# A nanobody against a bacterial ParB domain nuclease

A single tryptophan stands out at the site considered here on a bacterial ParB domain protein nuclease. It lies in a helical stretch alongside tyrosines and a phenylalanine, while the site's loops carry several aspartates.

Target sequence: MNIFIKDILSIQPSQLYINKEKLGRVNKYLDSVNIEDINPLPIKKIGNNIFFTDGHTRAYALYKRGIRKIKVYWDKDDLDWDFYLNCVCLCKEEKIYSIKDLEDKIVDPEDYFELWIKRCEKMYDDLKASSN

Starting nanobody (VHH): QVKLEESGGGSVQAGGSLRLSCAASGHIYDDYYMGWFRQVPGKEREGVARITSFGGFAWYADSVRDRFTISQDNAKNTVYLQMNSLKLEDTAIYYCTLSRPISDRFGRDGGVWGQGTQVTVSS

Computed backbone of the complex, before any changes:
Amino acid sequence: MNIFIKDILSIQPSQLYINKEKLGRVNKYLDSVNIEDINPLPIKKIGNNIFFTDGHTRAYALYKRGIRKIKVYWDKDDLDWDFYLNCVCLCKEEKIYSIKDLEDKIVDPEDYFELWIKRCEKMYDDLKASSN
Amino acid sequence: QVKLEESGGGSVQAGGSLRLSCAASGHIYDDYYMGWFRQVPGKEREGVARITSFGGFAWYADSVRDRFTISQDNAKNTVYLQMNSLKLEDTAIYYCTLSRPISDRFGRDGGVWGQGTQVTVSS
């Protein structure tokens, strides 16, 4: 794994909401560890897009603590990149260009499921139906 | 990489109860489902129950609804399946899974699989 440093605000989100309950747990974890011990966050580059593939809640929590430079690595998993690019596009349409733009998108678990996860499920199913 | 350890299988008479456990270890994703599929020899695996890491929302197959309960202990990355009022048709190999929302069709497919545990219900 090749770890390097990036400005947290230079990375595009691929997730439109933050789960408030999970943010609470992440904040408790971050209170208990040294910043240099935090695992690097996965990112991907496709065309001109550099985006988080995971770790939005941790990234947001770090941002709120004043951290601007974070450890990252290129995600090498074989993920559905067409779907991720649709998620990135959706974030941009909602004017979410960096982790700081998620401040008004922190929602309780019920809304996280309804507004994000079920929406993603519908987008995924629609994308796969049209490709057949 | 994620590893799953199942326990709690065995034999029971119809109408009885069993409790399955599955503990996850390794590099666990931010958002995931954990749950069980089961397989009767000669048939395809079928989903039984799953629960989200984000808020604990559960899904159940119609055949087990009201008899099985899935629960979680997020501090231990462990899920439990309480199986009550067991029937002969519940006999199967039960596989714990951990899956990602996007990669694994929102829990409808398994991602990482346990080794499986036999549940046998006899009359």
């Amino acid at each position: 794994m090749n770890i390097f440093i990036k400005d947290i605000l230079s990375i595009q989100p691929s997730q439109l909401y933050i789960n408030k309950e999970k943010l609470g747990r992440v904040n408790k974890y971050l209170d208990s560890v040294n910043i240099e011990d935090i695992n690097p966050l996965p990112i991907k580059k496709i065309g001109n897009n550099i985006f988080f593939t995971d770790g939005h809640t941790r990234a947001y929590a770090l941002y709120k603590r004043g951290i601007r430079k974070i450890k990252v690595y290129w995600d090498k998993d074989d993920l559905d990149w067409d779907f991720y690019l649709n998620c990135v596009c959706l974030c941009k349409e909602e004017k979410i260009y960096s982790i700081k733009d998620l401040e008004d998108k922190i929602v309780d678990p019920e809304d996280y499921f309804e507004l994000w996860i079920k929406r993603c499920e519908k987008m995924y199913d629609d994308l796969k139906a049209s490709s057949n | 990489q994620v590893k799953l350890e199942e326990s709690g299988g065995g034999s029971v008479q119809a109408g009885g109860s069993l409790r399955l456990s599955c503990a996850a270890s390794g590099h666990i994703y931010d958002d995931y489902y954990m749950g069980w599929f089961r397989q009767v020899p000669g048939k395809e695996r079928e989903g039984v129950a799953r629960i989200t890491s984000f808020g604990g929302f559960a899904w159940y197959a119609d055949s087990v609804r009201d008899r099985f309960t899935i629960s979680q202990d997020n501090a231990k990355n462990t899920v439990y399946l309480q199986m009550n009022s067991l029937k002969l048709e519940d006999t199967a190999i039960y596989y714990c899974t951990l899956s990602r929302p996007i990669s694994d069709r929102f829990g409808r497919d398994g991602g990482v699989w346990g080794q499986g545990t036999q549940v046998t219900v006899s009359s």

Residues are numbered sequentially along each chain, with no antibody numbering scheme, which makes that tryptophan target W116. Every structure and binding outcome described here comes from computational prediction rather than measurement.

## Trial 1: R100H+I102Y

Both mutations fall in the binder's CDR3. The starting design has no reliably placed complex, so neither R100 nor I102 has assignable contacts. The variant is expected to bind about as well as the start, which remains the best design so far. Its placement is also uncertain, and the two effects cannot be separated.

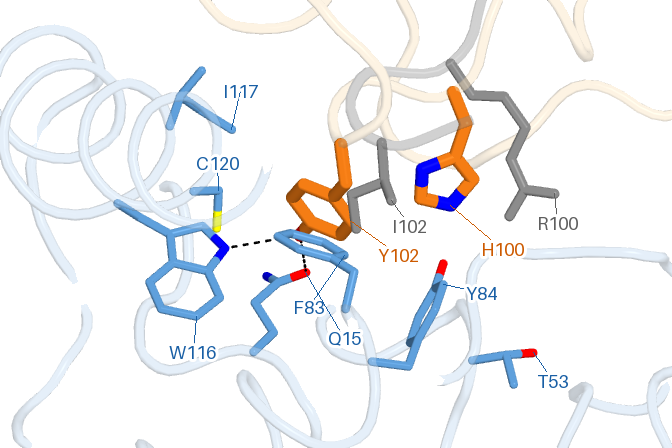
R100H+I102Y near target T53, F83 and Y84, with old side chains gray, new ones orange and target residues blue. Here and below, any dashes link polar atoms that lie close in one sampled model; only those that persist from model to model count as bonds in the text.

## Trial 2: F57L

In CDR2, binder F57, also without defined partners, trades its ring for a branched aliphatic chain. A weaker binder is expected, and the mutation is dropped. An aromatic ring may be useful here, but there are no dependable contacts to explain the result.

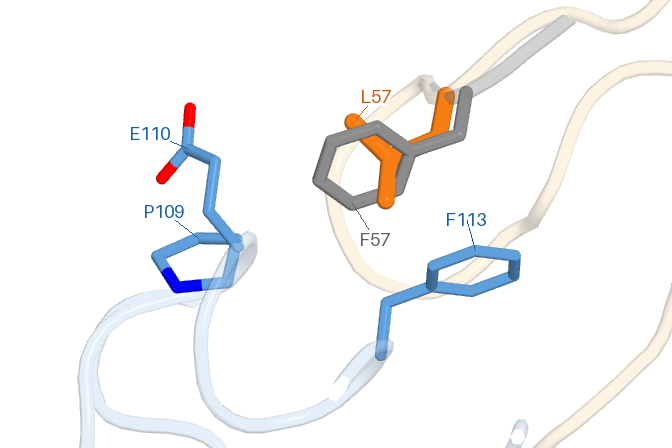
F57L beside target P109, E110 and F113.

## Trial 3: F57Y

The same phenylalanine now keeps its ring and gains a hydroxyl. Predicted binding is essentially unchanged, so the starting design stays. With the complex still unsettled, tyrosine can only be said to seem better tolerated than leucine.

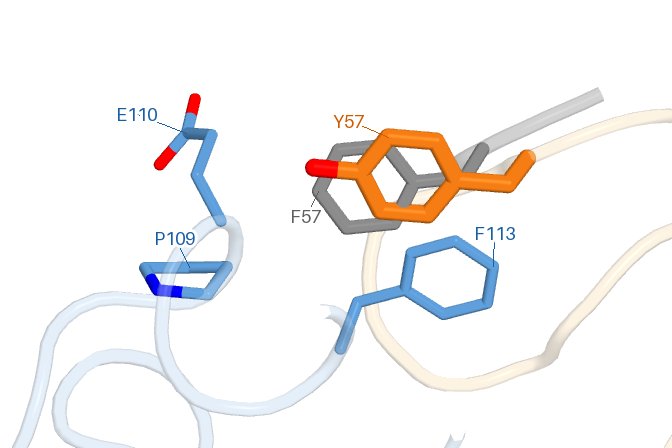
F57Y beside target P109, E110 and F113.

## Trial 4: I102L

Binder I102, which has no established contacts, becomes its isomer leucine. This variant is expected to be a far stronger binder and becomes the best design so far.

The nanobody now takes a well-defined position, with L102 resting against target F83, Y84 and C120. Moving the side-chain branch one carbon away from the backbone may let CDR3 fit this hydrophobic patch more easily.

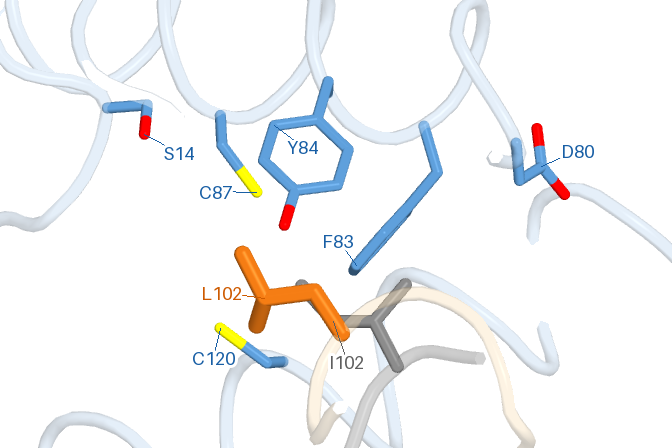
I102L with target F83, Y84 and C120.

## Trial 5: R100T

Threonine replaces binder R100, which in the best design so far forms salt bridges with target D75 and D77, hydrogen-bonds to the side chain and backbone of T53, and lies against L79. The result is expected to be a much weaker binder and is set aside.

The complex loses its defined arrangement. Short, neutral threonine probably cannot stand in for a guanidinium group that reaches two carboxylates and donates several hydrogen bonds.

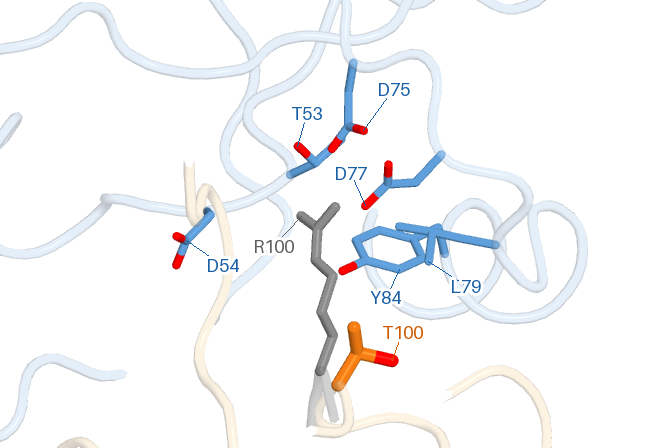
R100T overlaid on the earlier design's pose, with target T53, D75, D77 and L79.

## Trial 6: H27K+D31H

Two CDR1 residues change. Binder H27 has no consistent contact, while D31 forms a salt bridge with target K22 and a backbone hydrogen bond to target D54, despite their like charges. The pair is expected to give a far weaker binder and is not kept.

No reliable placement remains. Loss of the salt bridge is a plausible cause, though H27K may contribute.

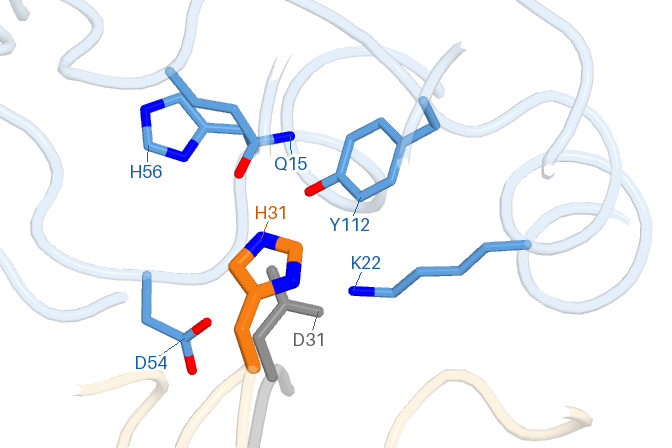
D31H overlaid on the earlier design's pose, with target K22 and D54.

## Trial 7: D31I

Binder D31 now changes alone, putting a hydrocarbon where a carboxylate pairs with target K22. Again a much weaker binder is expected, and aspartate stays.

The variant cannot be placed with confidence. Any relief from repulsion by target D54 seems to be outweighed by losing the ion pair and bringing a nonpolar group among charges.

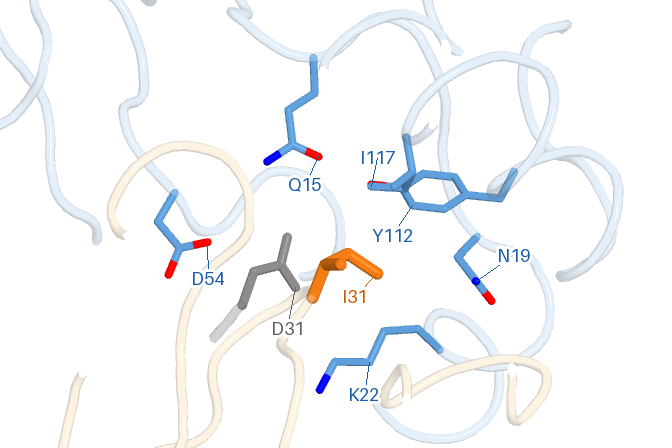
D31I with target K22, D54 and Y112.

## Trial 8: R105Y+F106L

In CDR3, binder R105 leans on target Y124, and F106 touches target F83, C120, E121 and Y124. With tyrosine and leucine in their places, the design is expected to be a weaker binder, and the pair is discarded.

Y105 still meets target Y124, but L106 makes no lasting contact, and binder R108 loses its salt bridge to target E121. Looser packing of the loop may explain the decline, which cannot be assigned to either mutation.

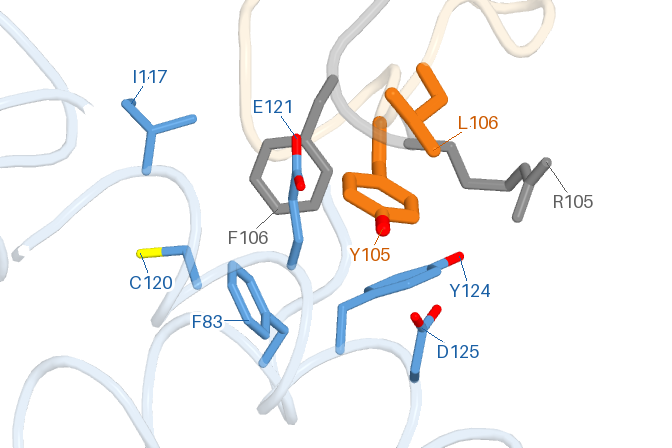
R105Y+F106L with target F83, C120, E121 and Y124.

## Trial 9: R100M+F106H

Methionine replaces binder R100, the partner of target D75 and D77, and histidine replaces F106 against target F83 and Y124. The prediction is a far weaker binder, so neither is carried forward.

The binding geometry becomes uncertain. Methionine offers much of arginine's length without its charge, which could account for the loss, but so might the more polar ring at 106.

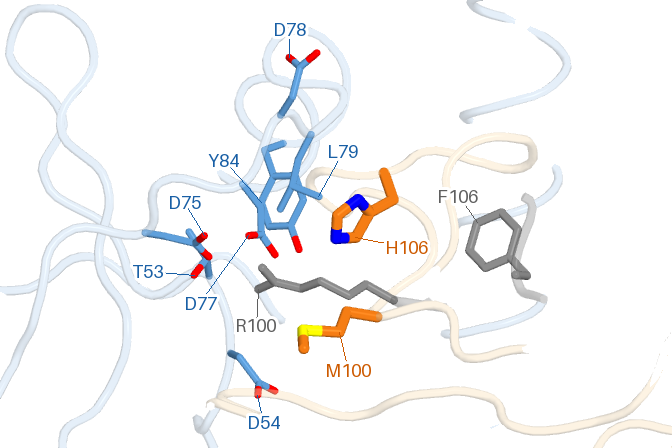
R100M+F106H overlaid on the earlier design's pose, with target D75, D77, L79 and Y84.

## Trial 10: D30S

Serine replaces D30 in the binder's CDR1. This aspartate forms a salt bridge with target R58, touches G55, and hydrogen-bonds through its backbone to the like-charged D54. The variant is expected to be a much weaker binder and is dropped.

No settled complex emerges. Serine is still polar, so the missing charge opposite target R58 is a likely cause.

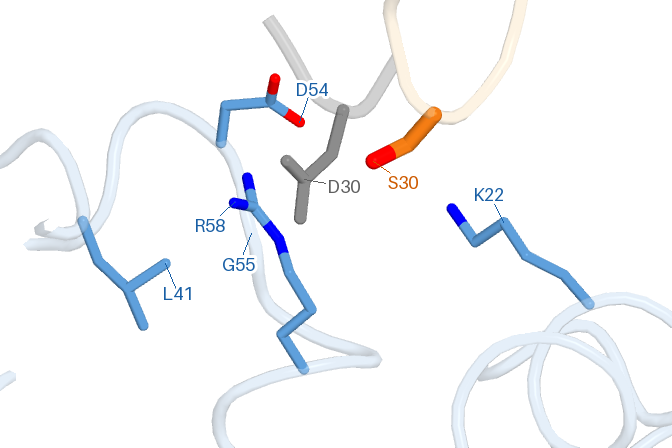
D30S with target D54, G55 and R58.

## Trial 11: F57Y+F106L

Two earlier mutations are combined. Binder F57 rests on target P109 and F113, and F106 on target F83, C120, E121 and Y124. The combination is expected to be a stronger binder, and both join I102L in the best design so far.

Y57 hydrogen-bonds to target N19 and the backbone of P109 while packing against Y112, F113 and I117. L106 keeps target F83, E121 and Y124. Binder W59 gains contact with target I117 and E121, including a hydrogen bond to the latter, although L102 leaves target C120 and binder R108 loses its salt bridge.

The hydroxyl may anchor CDR2 once the nanobody has a defined position, which would fit its lack of effect in trial 3. Neither mutation is tested alone in this background, however, so the gain belongs to the pair.

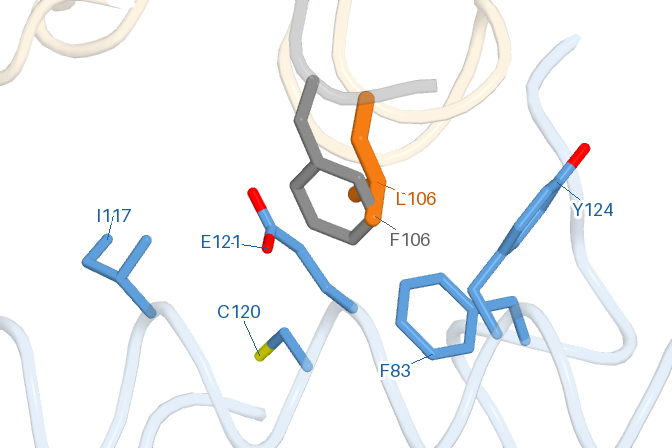
F106L with target F83, E121 and Y124.

## Trial 12: R100H

Histidine takes the place of binder R100, which still engages target T53, D75, D77 and L79. A far weaker binder is expected, and arginine is retained.

The nanobody again has no dependable position. Histidine is shorter and mostly uncharged at neutral pH, so it probably cannot bridge the aspartates. It may also have masked any benefit of I102Y in trial 1.

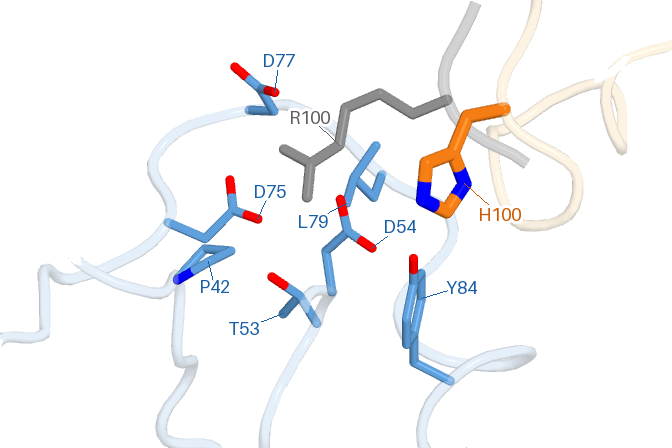
R100H with target T53, D75, D77 and L79.

## Trial 13: R100S

The same arginine, paired with target D75 and D77, is cut back to serine. This design is expected to be a much weaker binder and is not kept.

Its placement is unresolved. As with threonine, a small hydroxyl side chain appears to lack the necessary reach and charge.

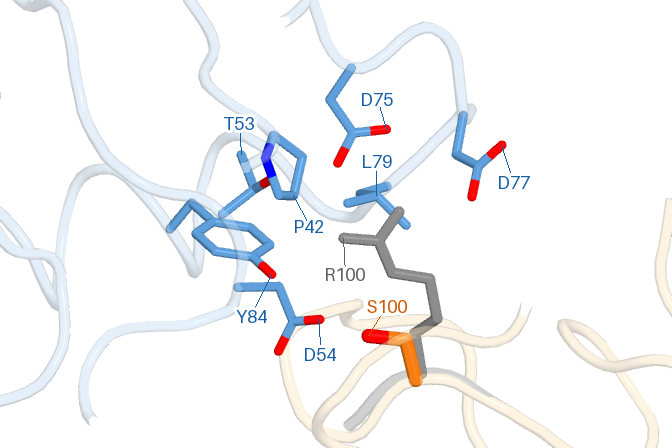
R100S overlaid on the earlier design's pose, with target T53, D75 and D77.

## Trial 14: F54W

Binder F54 in CDR2, which sits against target K22, Y112 and I117, is enlarged to tryptophan. The change is expected to make a weaker binder, so phenylalanine stays.

W54 keeps those neighbors and adds a backbone hydrogen bond to target R25, but binder W59 loses its hold on target I117 and E121. The larger ring may shift CDR2, costing more nearby than it gains locally.

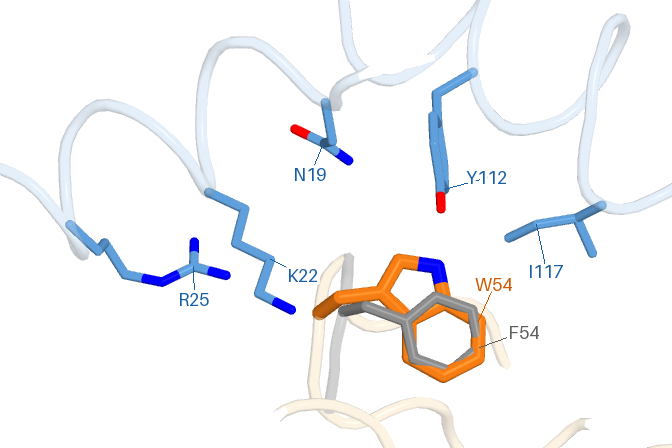
F54W with target K22, R25, Y112 and I117.

## Trial 15: L102W

Tryptophan replaces binder L102, which touches target F83 and Y84 and shares a backbone-to-backbone hydrogen bond with target D80. The variant is expected to be a stronger binder and is carried forward.

W102 spans target F83, I117, C120, E121 and Y124, giving up Y84 and D80. Binder Y33 gains a hydrogen bond to target E121, while W59 loses its contacts with I117 and E121. The broad indole probably covers enough of the helical surface to repay these losses.

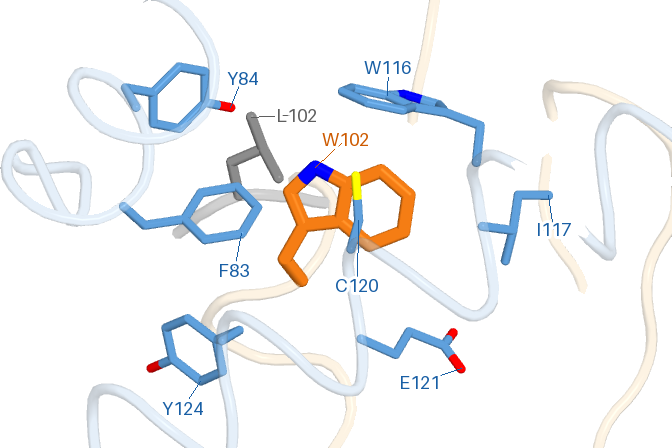
L102W with target F83, I117, C120, E121 and Y124.

## The final design: F57Y+I102W+F106L

The best design overall comes from trial 15. It has a confidently predicted interface and is expected to be a far stronger binder than the start.

Final sequence: QVKLEESGGGSVQAGGSLRLSCAASGHIYDDYYMGWFRQVPGKEREGVARITSFGGYAWYADSVRDRFTISQDNAKNTVYLQMNSLKLEDTAIYYCTLSRPWSDRLGRDGGVWGQGTQVTVSS

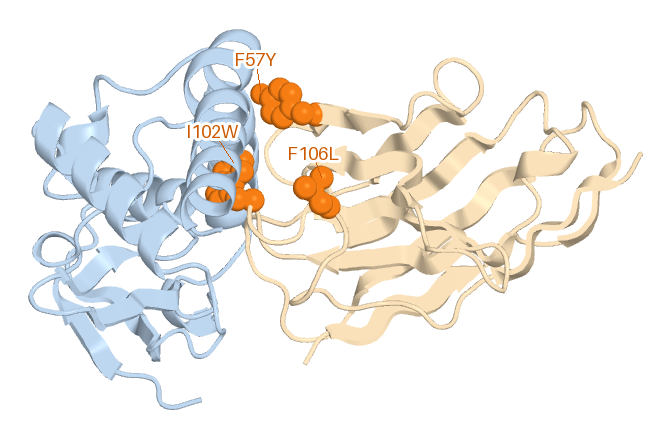
The final complex, with the target pale blue, the binder pale orange and the side chains of F57Y+I102W+F106L as orange spheres.

## What this target wants from a binder

The predictions favor matched charges on the polar part of the site. Binder position 100 calls for arginine, reaching target D75 and D77, and positions 30 and 31 for aspartates facing target R58 and K22, even with target D54 close by.

Against the helices, they favor hydrophobic side chains of particular shapes. At binder position 102, leucine is much preferred to isoleucine, and tryptophan is preferred to leucine. Phenylalanine suits position 54. Tyrosine at 57, which both packs and hydrogen-bonds, is favored together with leucine at 106.

The models argue against neutral or shorter replacements for binder R100, removing either CDR1 charge at 30 or 31, and tryptophan at 54. Leucine at 57 and the pair R105Y+F106L are also disfavored in the backgrounds tested.